# A minibinder for a bacterial GAF domain

The surface this binder covers is a patch of strands bordered by loops and short helices, where aromatic and aliphatic side chains mix with charged ones. It belongs to a GAF domain-containing protein from Alphaproteobacteria. All structures and binding outcomes here are computed, and none is measured at the bench.

Target sequence: MTDHSAALASFDKAIAAAKGADEAFKALQDLARASVGAKLFTVMLVDMANDVSRRAYTSDPENYPASGTKPINYGPWFDIVHKQRAFFVANTIEDISKVFFDHELINTLGCQSVVNMPIIIRDELVGTMNILDVEGYYTPERVEMVREVLSIPAKLAVLVARG

Starting binder, 68 residues: GVEYSEEEREKLDSPEFRELLRIYNHAEDLADAERRVRAYLAENVAPEDQERYLELFRLYAREYGAEI

Folding the sequences together gives this model.
């Protein structure tokens, strides 16, 4: 059993002090890096009532800038995170390419694995936390660690970001 | 998934189509994306193909629309 107490204590302090969305999601990024690992980290926020999403936070603003709202890309991938409320996990660039049209950019950034973790609050998909790393990085054990360590903190970060 | 014709696959594999994807991903919002995509198509794609590239982009994004 891996002990994440120090990383969670740091997150607790950071989220208590956070003054807005950027600081809340930065705290979540720091927790993800300290616990599981994330070469690339983003948060997408989803507003299904208005059929829009936006990248609210990014660790790489040059390549994946934070954005205003854009239409949700409904489709098979979205059904996984929304209808099934399941993690999407891929551990090769080939598998990423089946659903990510920007797989060439992802690969150029040194990433060949991804976890998209849905964030569910009040029975609604409010966003995804997205972490990417090298080929094969998100083993079943690491995916369970993401669920254990980051699921609740991600909900807290979203709620703090809302104000 | 969607099956694309040979003509559609040629456009999907084109450098122009990759640039549409990059423009969309880097846009500030939908209005900015529309402006940049239209400007790019006007300058870099033959007029008779511009609407087809836009239609393909919309279909492709639904099929391969996972986001980070």
């Amino acid at each position: 059993m891996t002990d994440h107490s120090a990383a969670l204590a740091s997150f607790d302090k950071a989220i208590a002090a956070a003054k807005g969305a950027d600081e809340a999601f930065k705290a979540l990024q720091d927790l993800a890096r300290a616990s599981v690992g994330a070469k690339l980290f983003t948060v997408m926020l989803v507003d299904m009532a208005n059929d829009v999403s936006r990248r609210a936070y990014t660790s790489d603003p040059e390549n994946y800038p934070a954005s205003g709202t854009k239409p949700i890309n409904y489709g098979p991938w979205f059904d996984i995170v929304h209808k099934q409320r399941a993690f999407f996990v891929a551990n090769t660039i080939e598998d990423i390419s089946k659903v990510f049209f920007d797989h060439e950019l992802i690969n150029t950034l040194g990433c060949q694995s991804v976890v998209n973790m849905p964030i569910i609050i009040r029975d609604e998909l409010v966003g995804t936390m997205n972490i990417l790393d090298v080929e094969g990085y998100y083993t079943p054990e690491r995916v369970e660690m993401v669920r254990e360590v980051l699921s609740i903190p991600a909900k807290l970060a979203v709620l703090v970001a809302r104000g | 998934g969607v099956e694309y014709s040979e003509e559609e696959r040629e456009k999907l594999d084109s450098p122009e189509f990759r640039e549409l994807l990059r423009i969309y991903n880097h846009a500030e919002d939908l209005a900015d994306a529309e402006r940049r995509v239209r400007a790019y198509l006007a300058e870099n794609v033959a007029p008779e193909d511009q609407e087809r590239y836009l239609e393909l982009f919309r279909l492709y994004a639904r099929e391969y629309g996972a986001e980070i």

The binder meets the target mainly through its second and fourth helices, the loop after the second, and its tail. Each candidate carries substitutions in the binder and is compared with the baseline, the best design up to that point.

## The amino end and second helix

How does phenylalanine in place of Tyr4 affect the bound state? Its predicted stability is about the same, and the baseline stays. Neither ring makes lasting contact with the target, so removing the hydroxyl presumably costs the interface nothing.

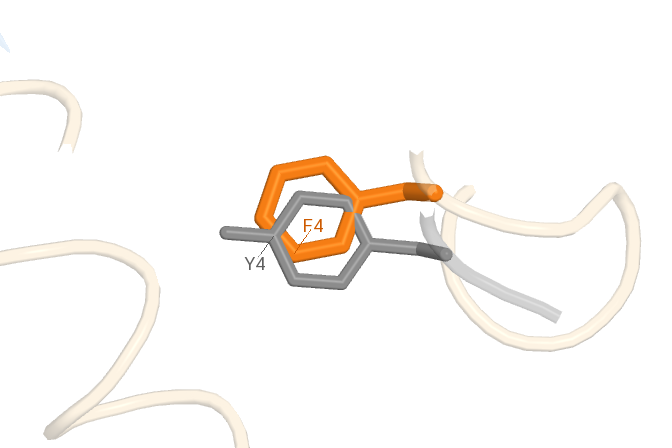
Phenylalanine (orange) in place of Tyr4 (gray), with no target residue, blue in these close-ups, near enough to draw. Dashes in these pictures mark polar contacts in a single prediction; the text follows the consensus of the predictions, so the two can differ.

What does valine in place of Asn25 do to binding? It greatly enhances predicted binding and gives a new baseline. Asparagine hydrogen-bonds to the target's Arg55 and Asn63 backbone and rests against the target's Tyr64. Valine keeps only the ring contact, while the binder's Glu28 gains contacts with the target's Ser67 and Gly68. A small nonpolar group probably suits this spot because it sheds water more cheaply than an amide.

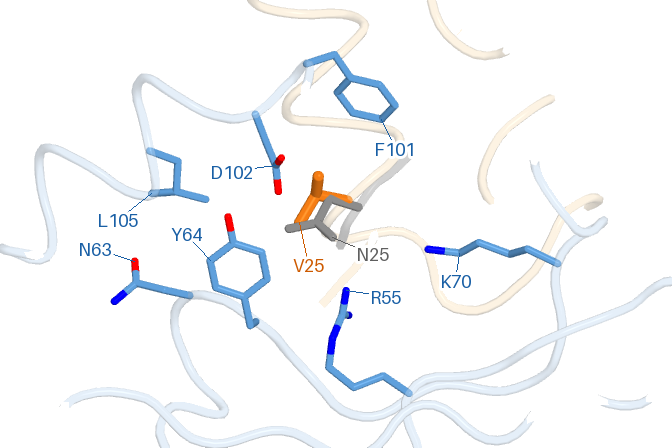
Valine in place of Asn25, near the target's Arg55, Asn63 and Tyr64.

## The fourth helix and the turn beyond it

Should arginine in place of Ala27, tryptophan in place of Ala61 and leucine in place of Tyr64 go into affinity maturation? No; together they severely undermine predicted binding. In the baseline, Ala27's backbone bonds to the target's Lys70, while Ala61 and Tyr64 both touch the target's Phe101. The candidate has no reliable placement, so its contacts cannot show which substitution is responsible.

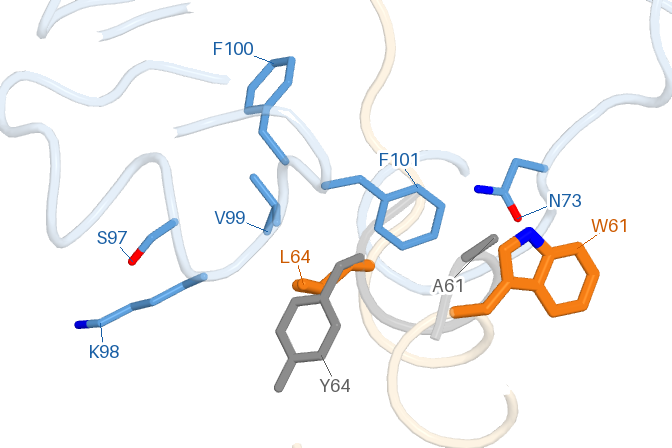
Leucine in place of Tyr64 and tryptophan in place of Ala61, beside the target's Lys98, Val99 and Phe101.

How would binding shift with tryptophan alone in place of the binder's Tyr64? It is predicted to weaken, so tyrosine stays. Both rings reach the target's Lys98 and Val99, but tryptophan loses the side-chain contact and backbone bond with the target's Phe101. The binder's Gly65 also loses its bonds to the target's Asn73 and Val99, suggesting that the larger ring unseats this turn.

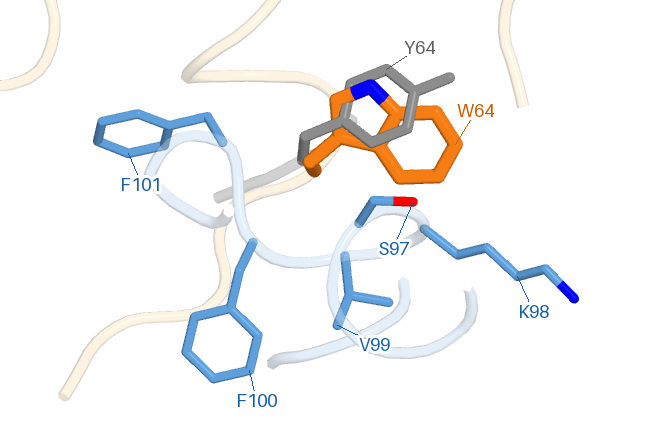
Tryptophan in place of Tyr64, beside the target's Lys98, Val99 and Phe101.

What is the impact of aspartate in place of Val25 and alanine in place of Gly65? The modelled complex is strongly destabilised, and the pair is dropped. Val25 lies against the target's Tyr64, and Gly65 bonds to its Asn73 and Val99, but the candidate finds no dependable position. Burying a charge or restricting a flexible turn could each be costly.

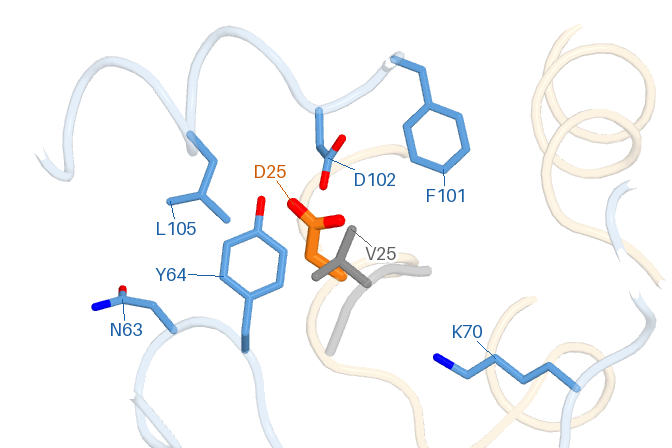
Aspartate in place of Val25, laid onto the earlier design's pose near the target's Tyr64, Phe101 and Asp102.

## Around the target's Lys70

What do serine in place of Ala27 and tyrosine in place of Phe57 do to binding? They enhance it in the prediction, and both are carried forward. Serine keeps alanine's backbone bond to the target's Lys70 and adds one through its hydroxyl, while neither ring at 57 steadily touches the target. The added bond is a plausible cause, although the substitutions are not tested separately.

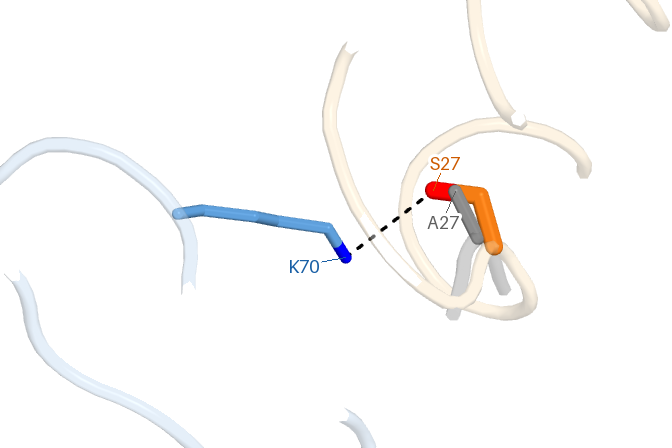
Serine in place of Ala27, beside the target's Lys70.

Are lysine in place of Tyr24, glycine in place of Ala66 and methionine in place of Glu67 worth taking forward? No; predicted binding falls sharply. Lysine leaves the target's Lys70 and Phe101 for its Asn73 and Tyr74. Glycine gives up alanine's contacts with the target's Trp77, Val99 and Phe100, keeping only a backbone bond, while methionine extends from the target's Met44 to Trp77 and Phe78. The whole binder shifts, and its Arg18 loses a salt bridge to the target's Glu104.

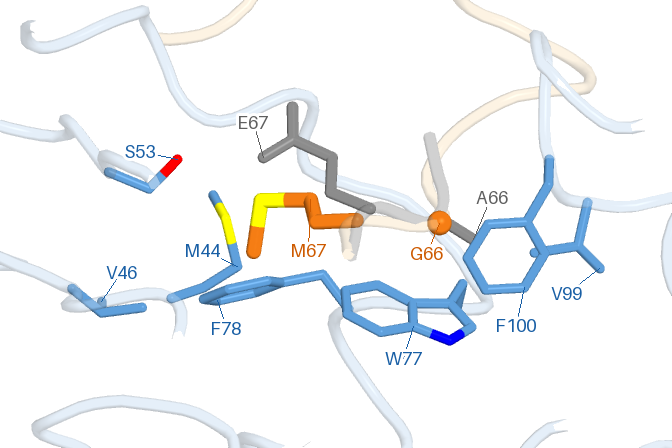
Methionine in place of Glu67 and glycine in place of Ala66, near the target's Met44, Trp77, Phe78 and Phe100.

How would binding respond to serine alone in place of Tyr24? It is expected to weaken greatly, and tyrosine is retained. The backbone bond to the target's Lys70 survives, but serine cannot reproduce the ring's contacts with that lysine and the target's Phe101. This single substitution suggests that a broad side chain spanning the two matters a great deal.

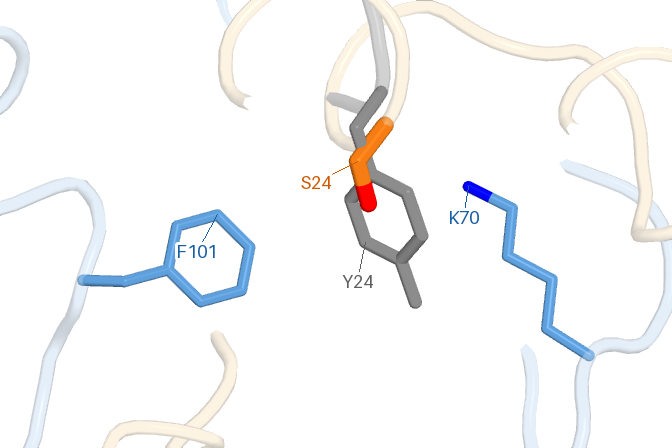
Serine in place of Tyr24, with the target's Lys70 and Phe101.

## The tail and the helices beside it

How is the bound state affected by threonine in place of Ala66 and aspartate in place of Glu67? It is predicted to be less stable, so the baseline holds. Threonine keeps alanine's nonpolar contacts but loses the backbone bond with the target's Val99. Position 67 leaves the target's Met44 for a salt bridge with its Arg55, which also brings the aspartate near the target's Asp102. Repulsion may offset the new attraction.

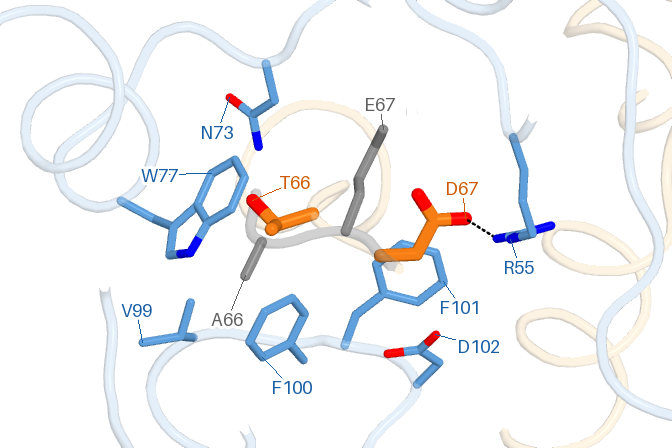
Aspartate in place of Glu67 and threonine in place of Ala66, near the target's Arg55, Val99 and Asp102.

What happens to binding with valine in place of Leu21, asparagine in place of Tyr60 and glutamine in place of Glu67? Predicted binding improves, and all three join the baseline. Valine and asparagine preserve contact with the target's Phe101, and valine also reaches its Asp102. Glutamine stays against the target's Met44 and bonds to its Ser53. The binder's Phe17 and Tyr57 now touch Phe101 too, perhaps because their smaller neighbours leave room, but no one substitution can be credited.

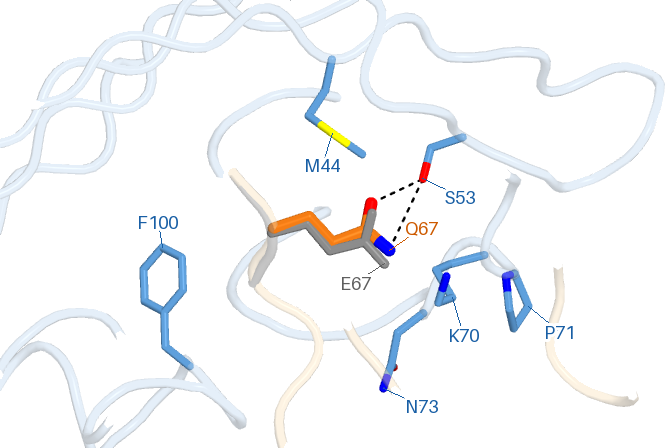
Glutamine in place of Glu67, near the target's Met44 and Ser53.

Does asparagine in place of Ala66 belong in affinity maturation? Yes; it boosts predicted binding and becomes part of the baseline. Position 66 leaves the target's Trp77, Val99 and Phe100 to bond with its Ser53 and lie against its Lys70. The binder's Gln67 now occupies the vacated site, and Val25's backbone gains a bond to the target's Arg55. The benefit seems to come from a rearranged tail, with both a polar site and an aromatic one filled.

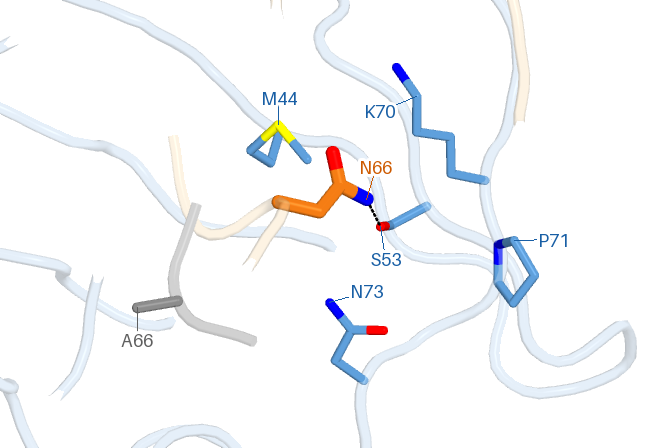
Asparagine in place of Ala66, with the old binder laid onto the new pose near the target's Ser53 and Lys70.

## The contact along the target's loops

Would histidine in place of Glu28 shift binding? Hardly at all in the model, so glutamate stays. Both residues hydrogen-bond to the backbone of the target's Gly68, and histidine also leans against it. With the bonds preserved, the position appears to tolerate quite different side chains.

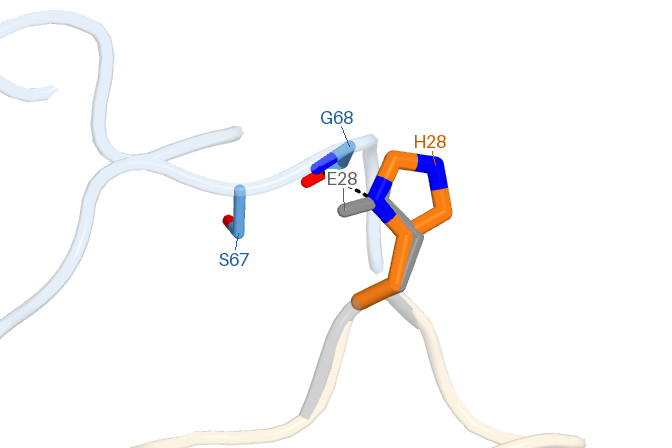
Histidine in place of Glu28, beside the target's Ser67 and Gly68.

What impact do lysine in place of Val21 and leucine in place of Asn60 have on the complex? They destabilise it in the prediction and are set aside. Both positions still touch the target's Phe101. Lysine loses valine's contact with the target's Asp102 and forms a salt bridge with its Glu104, but the binder's Arg18 loses its own bridge there. The new charge may simply displace an existing partner.

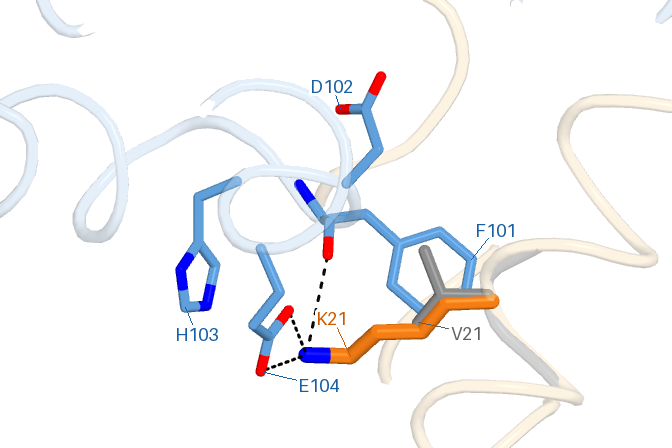
Lysine in place of Val21, near the target's Phe101, Asp102 and Glu104.

What do methionine in place of His26, aspartate in place of Glu28 and tyrosine in place of Asn60 do to binding? They impair predicted binding, and none is kept. Methionine still covers the target's Asn63 and Pro65 but lacks histidine's bond to the Asn63 backbone. Aspartate and tyrosine retain their predecessors' contacts, while the binder's Ser27 loses its hydroxyl bond to the target's Lys70. These lost bonds may explain the decline.

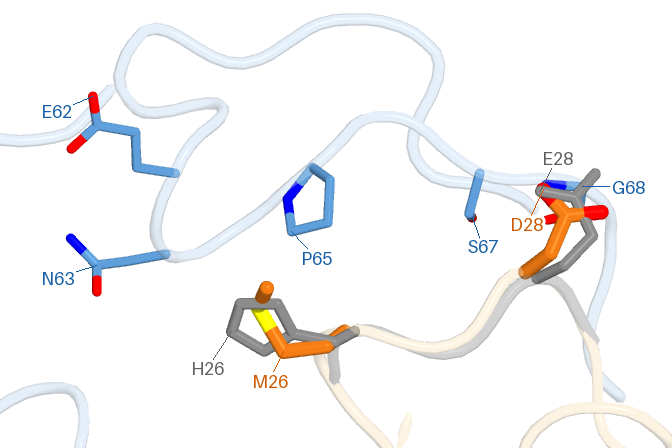
Methionine in place of His26 and aspartate in place of Glu28, along the target's Asn63, Pro65 and Gly68.

## The tail and the target's strands

Should leucine in place of Phe17, arginine in place of Tyr64 and glutamate in place of Asn66 advance? No; binding is computed to be weaker. Leucine loses touch with the target's Phe101, and arginine keeps the side-chain contacts of tyrosine but not its backbone bond to Phe101. Glutamate forms salt bridges with the target's Arg55 and Lys70, yet asparagine's bond to Ser53 disappears, as do the binder's Val25 bond to Arg55 and Ser27 hydroxyl bond to Lys70.

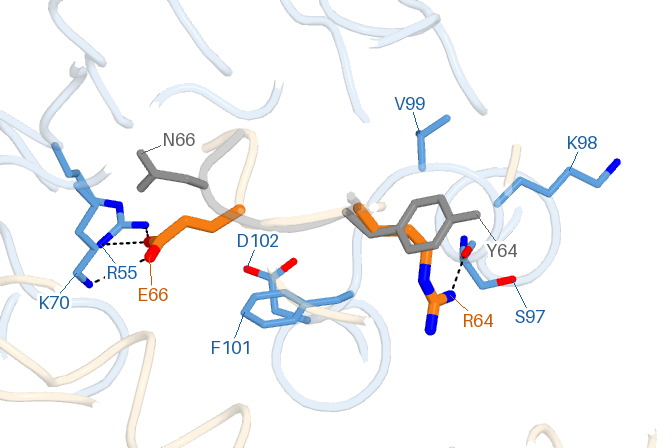
Arginine in place of Tyr64 and glutamate in place of Asn66, near the target's Arg55, Lys70 and Phe101.

How would binding change with glutamine in place of Glu28, aspartate in place of Asn66 and tryptophan in place of Gln67? It is predicted to weaken, leaving the baseline as it is. Position 28 keeps its bonds, and aspartate trades the target's Ser53 for salt bridges with its Arg55 and Lys70. Tryptophan meets the target's Trp77 and Phe100 but lacks glutamine's bond to the Val99 backbone. Charge pairing and added bulk apparently fail to make up for the lost hydrogen bonds.

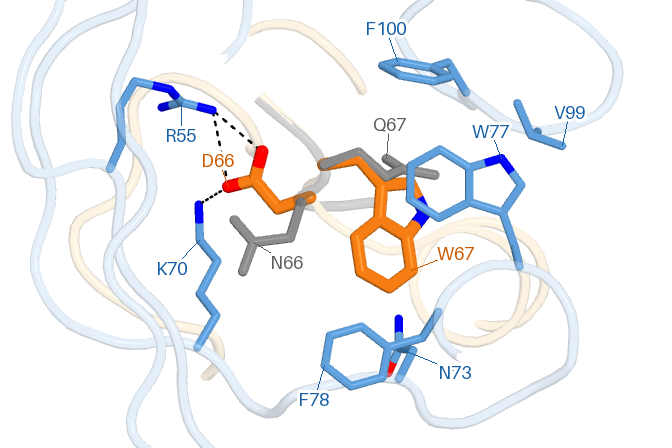
Tryptophan in place of Gln67 and aspartate in place of Asn66, near the target's Arg55, Lys70, Trp77 and Phe100.

How does the bound state fare with glutamate in place of Tyr24, isoleucine in place of Asn66 and alanine in place of Ile68? The model finds it less stable, and the candidate is dropped. Glutamate keeps contact with the target's Phe101 and pairs with its Lys70, while isoleucine leaves the target's Ser53 for Phe101 and Asp102. Alanine retains the backbone bonds at 68 but no longer reaches the target's Phe100, Ile106, Asn130 or Leu132. That emptied pocket is a likely contributor.

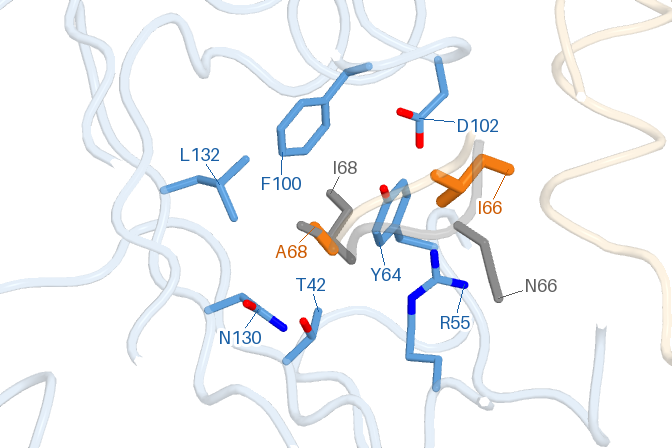
Alanine in place of Ile68 and isoleucine in place of Asn66, near the target's Phe100, Asp102, Asn130 and Leu132.

## What this target wants

The best design, predicted to bind far better than the start and with a confidently modelled interface, carries Val21, Val25, Ser27, Tyr57, Asn60, Asn66 and Gln67.

Its sequence: GVEYSEEEREKLDSPEFRELVRIYVHSEDLADAERRVRAYLAENVAPEDQERYLELYRLNAREYGNQI

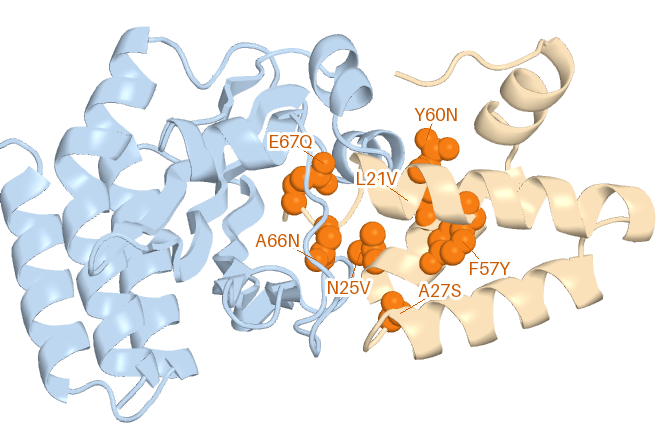
The final complex, with the target pale blue, the binder pale orange and side chains that differ from the start as orange spheres.

The predictions favor surrounding the target's Phe101 with the binder's aromatic Phe17, Tyr24, Tyr57 and Tyr64, interspersed with smaller residues at 21, 60 and 61. Single substitutions give the firmest support to tyrosine at 24 and 64, nonpolar valine at 25 against the target's Tyr64, and asparagine at 66 beside its Ser53.

On evidence from combined substitutions, they also favor hydrogen-bonding side chains at binder positions 26 and 27, neutral glutamine at 67, and a sizeable hydrophobic residue at 68 to fill the pocket by the target's Leu132. Positions 4 and 28 appear more forgiving.

The predictions argue against shrinking the binder's Tyr24, enlarging its Tyr64, or adding charges at the expense of existing bonds. Every candidate that introduces a salt bridge to the target's Arg55, Lys70 or Glu104 has weaker predicted binding, though each carries other substitutions too.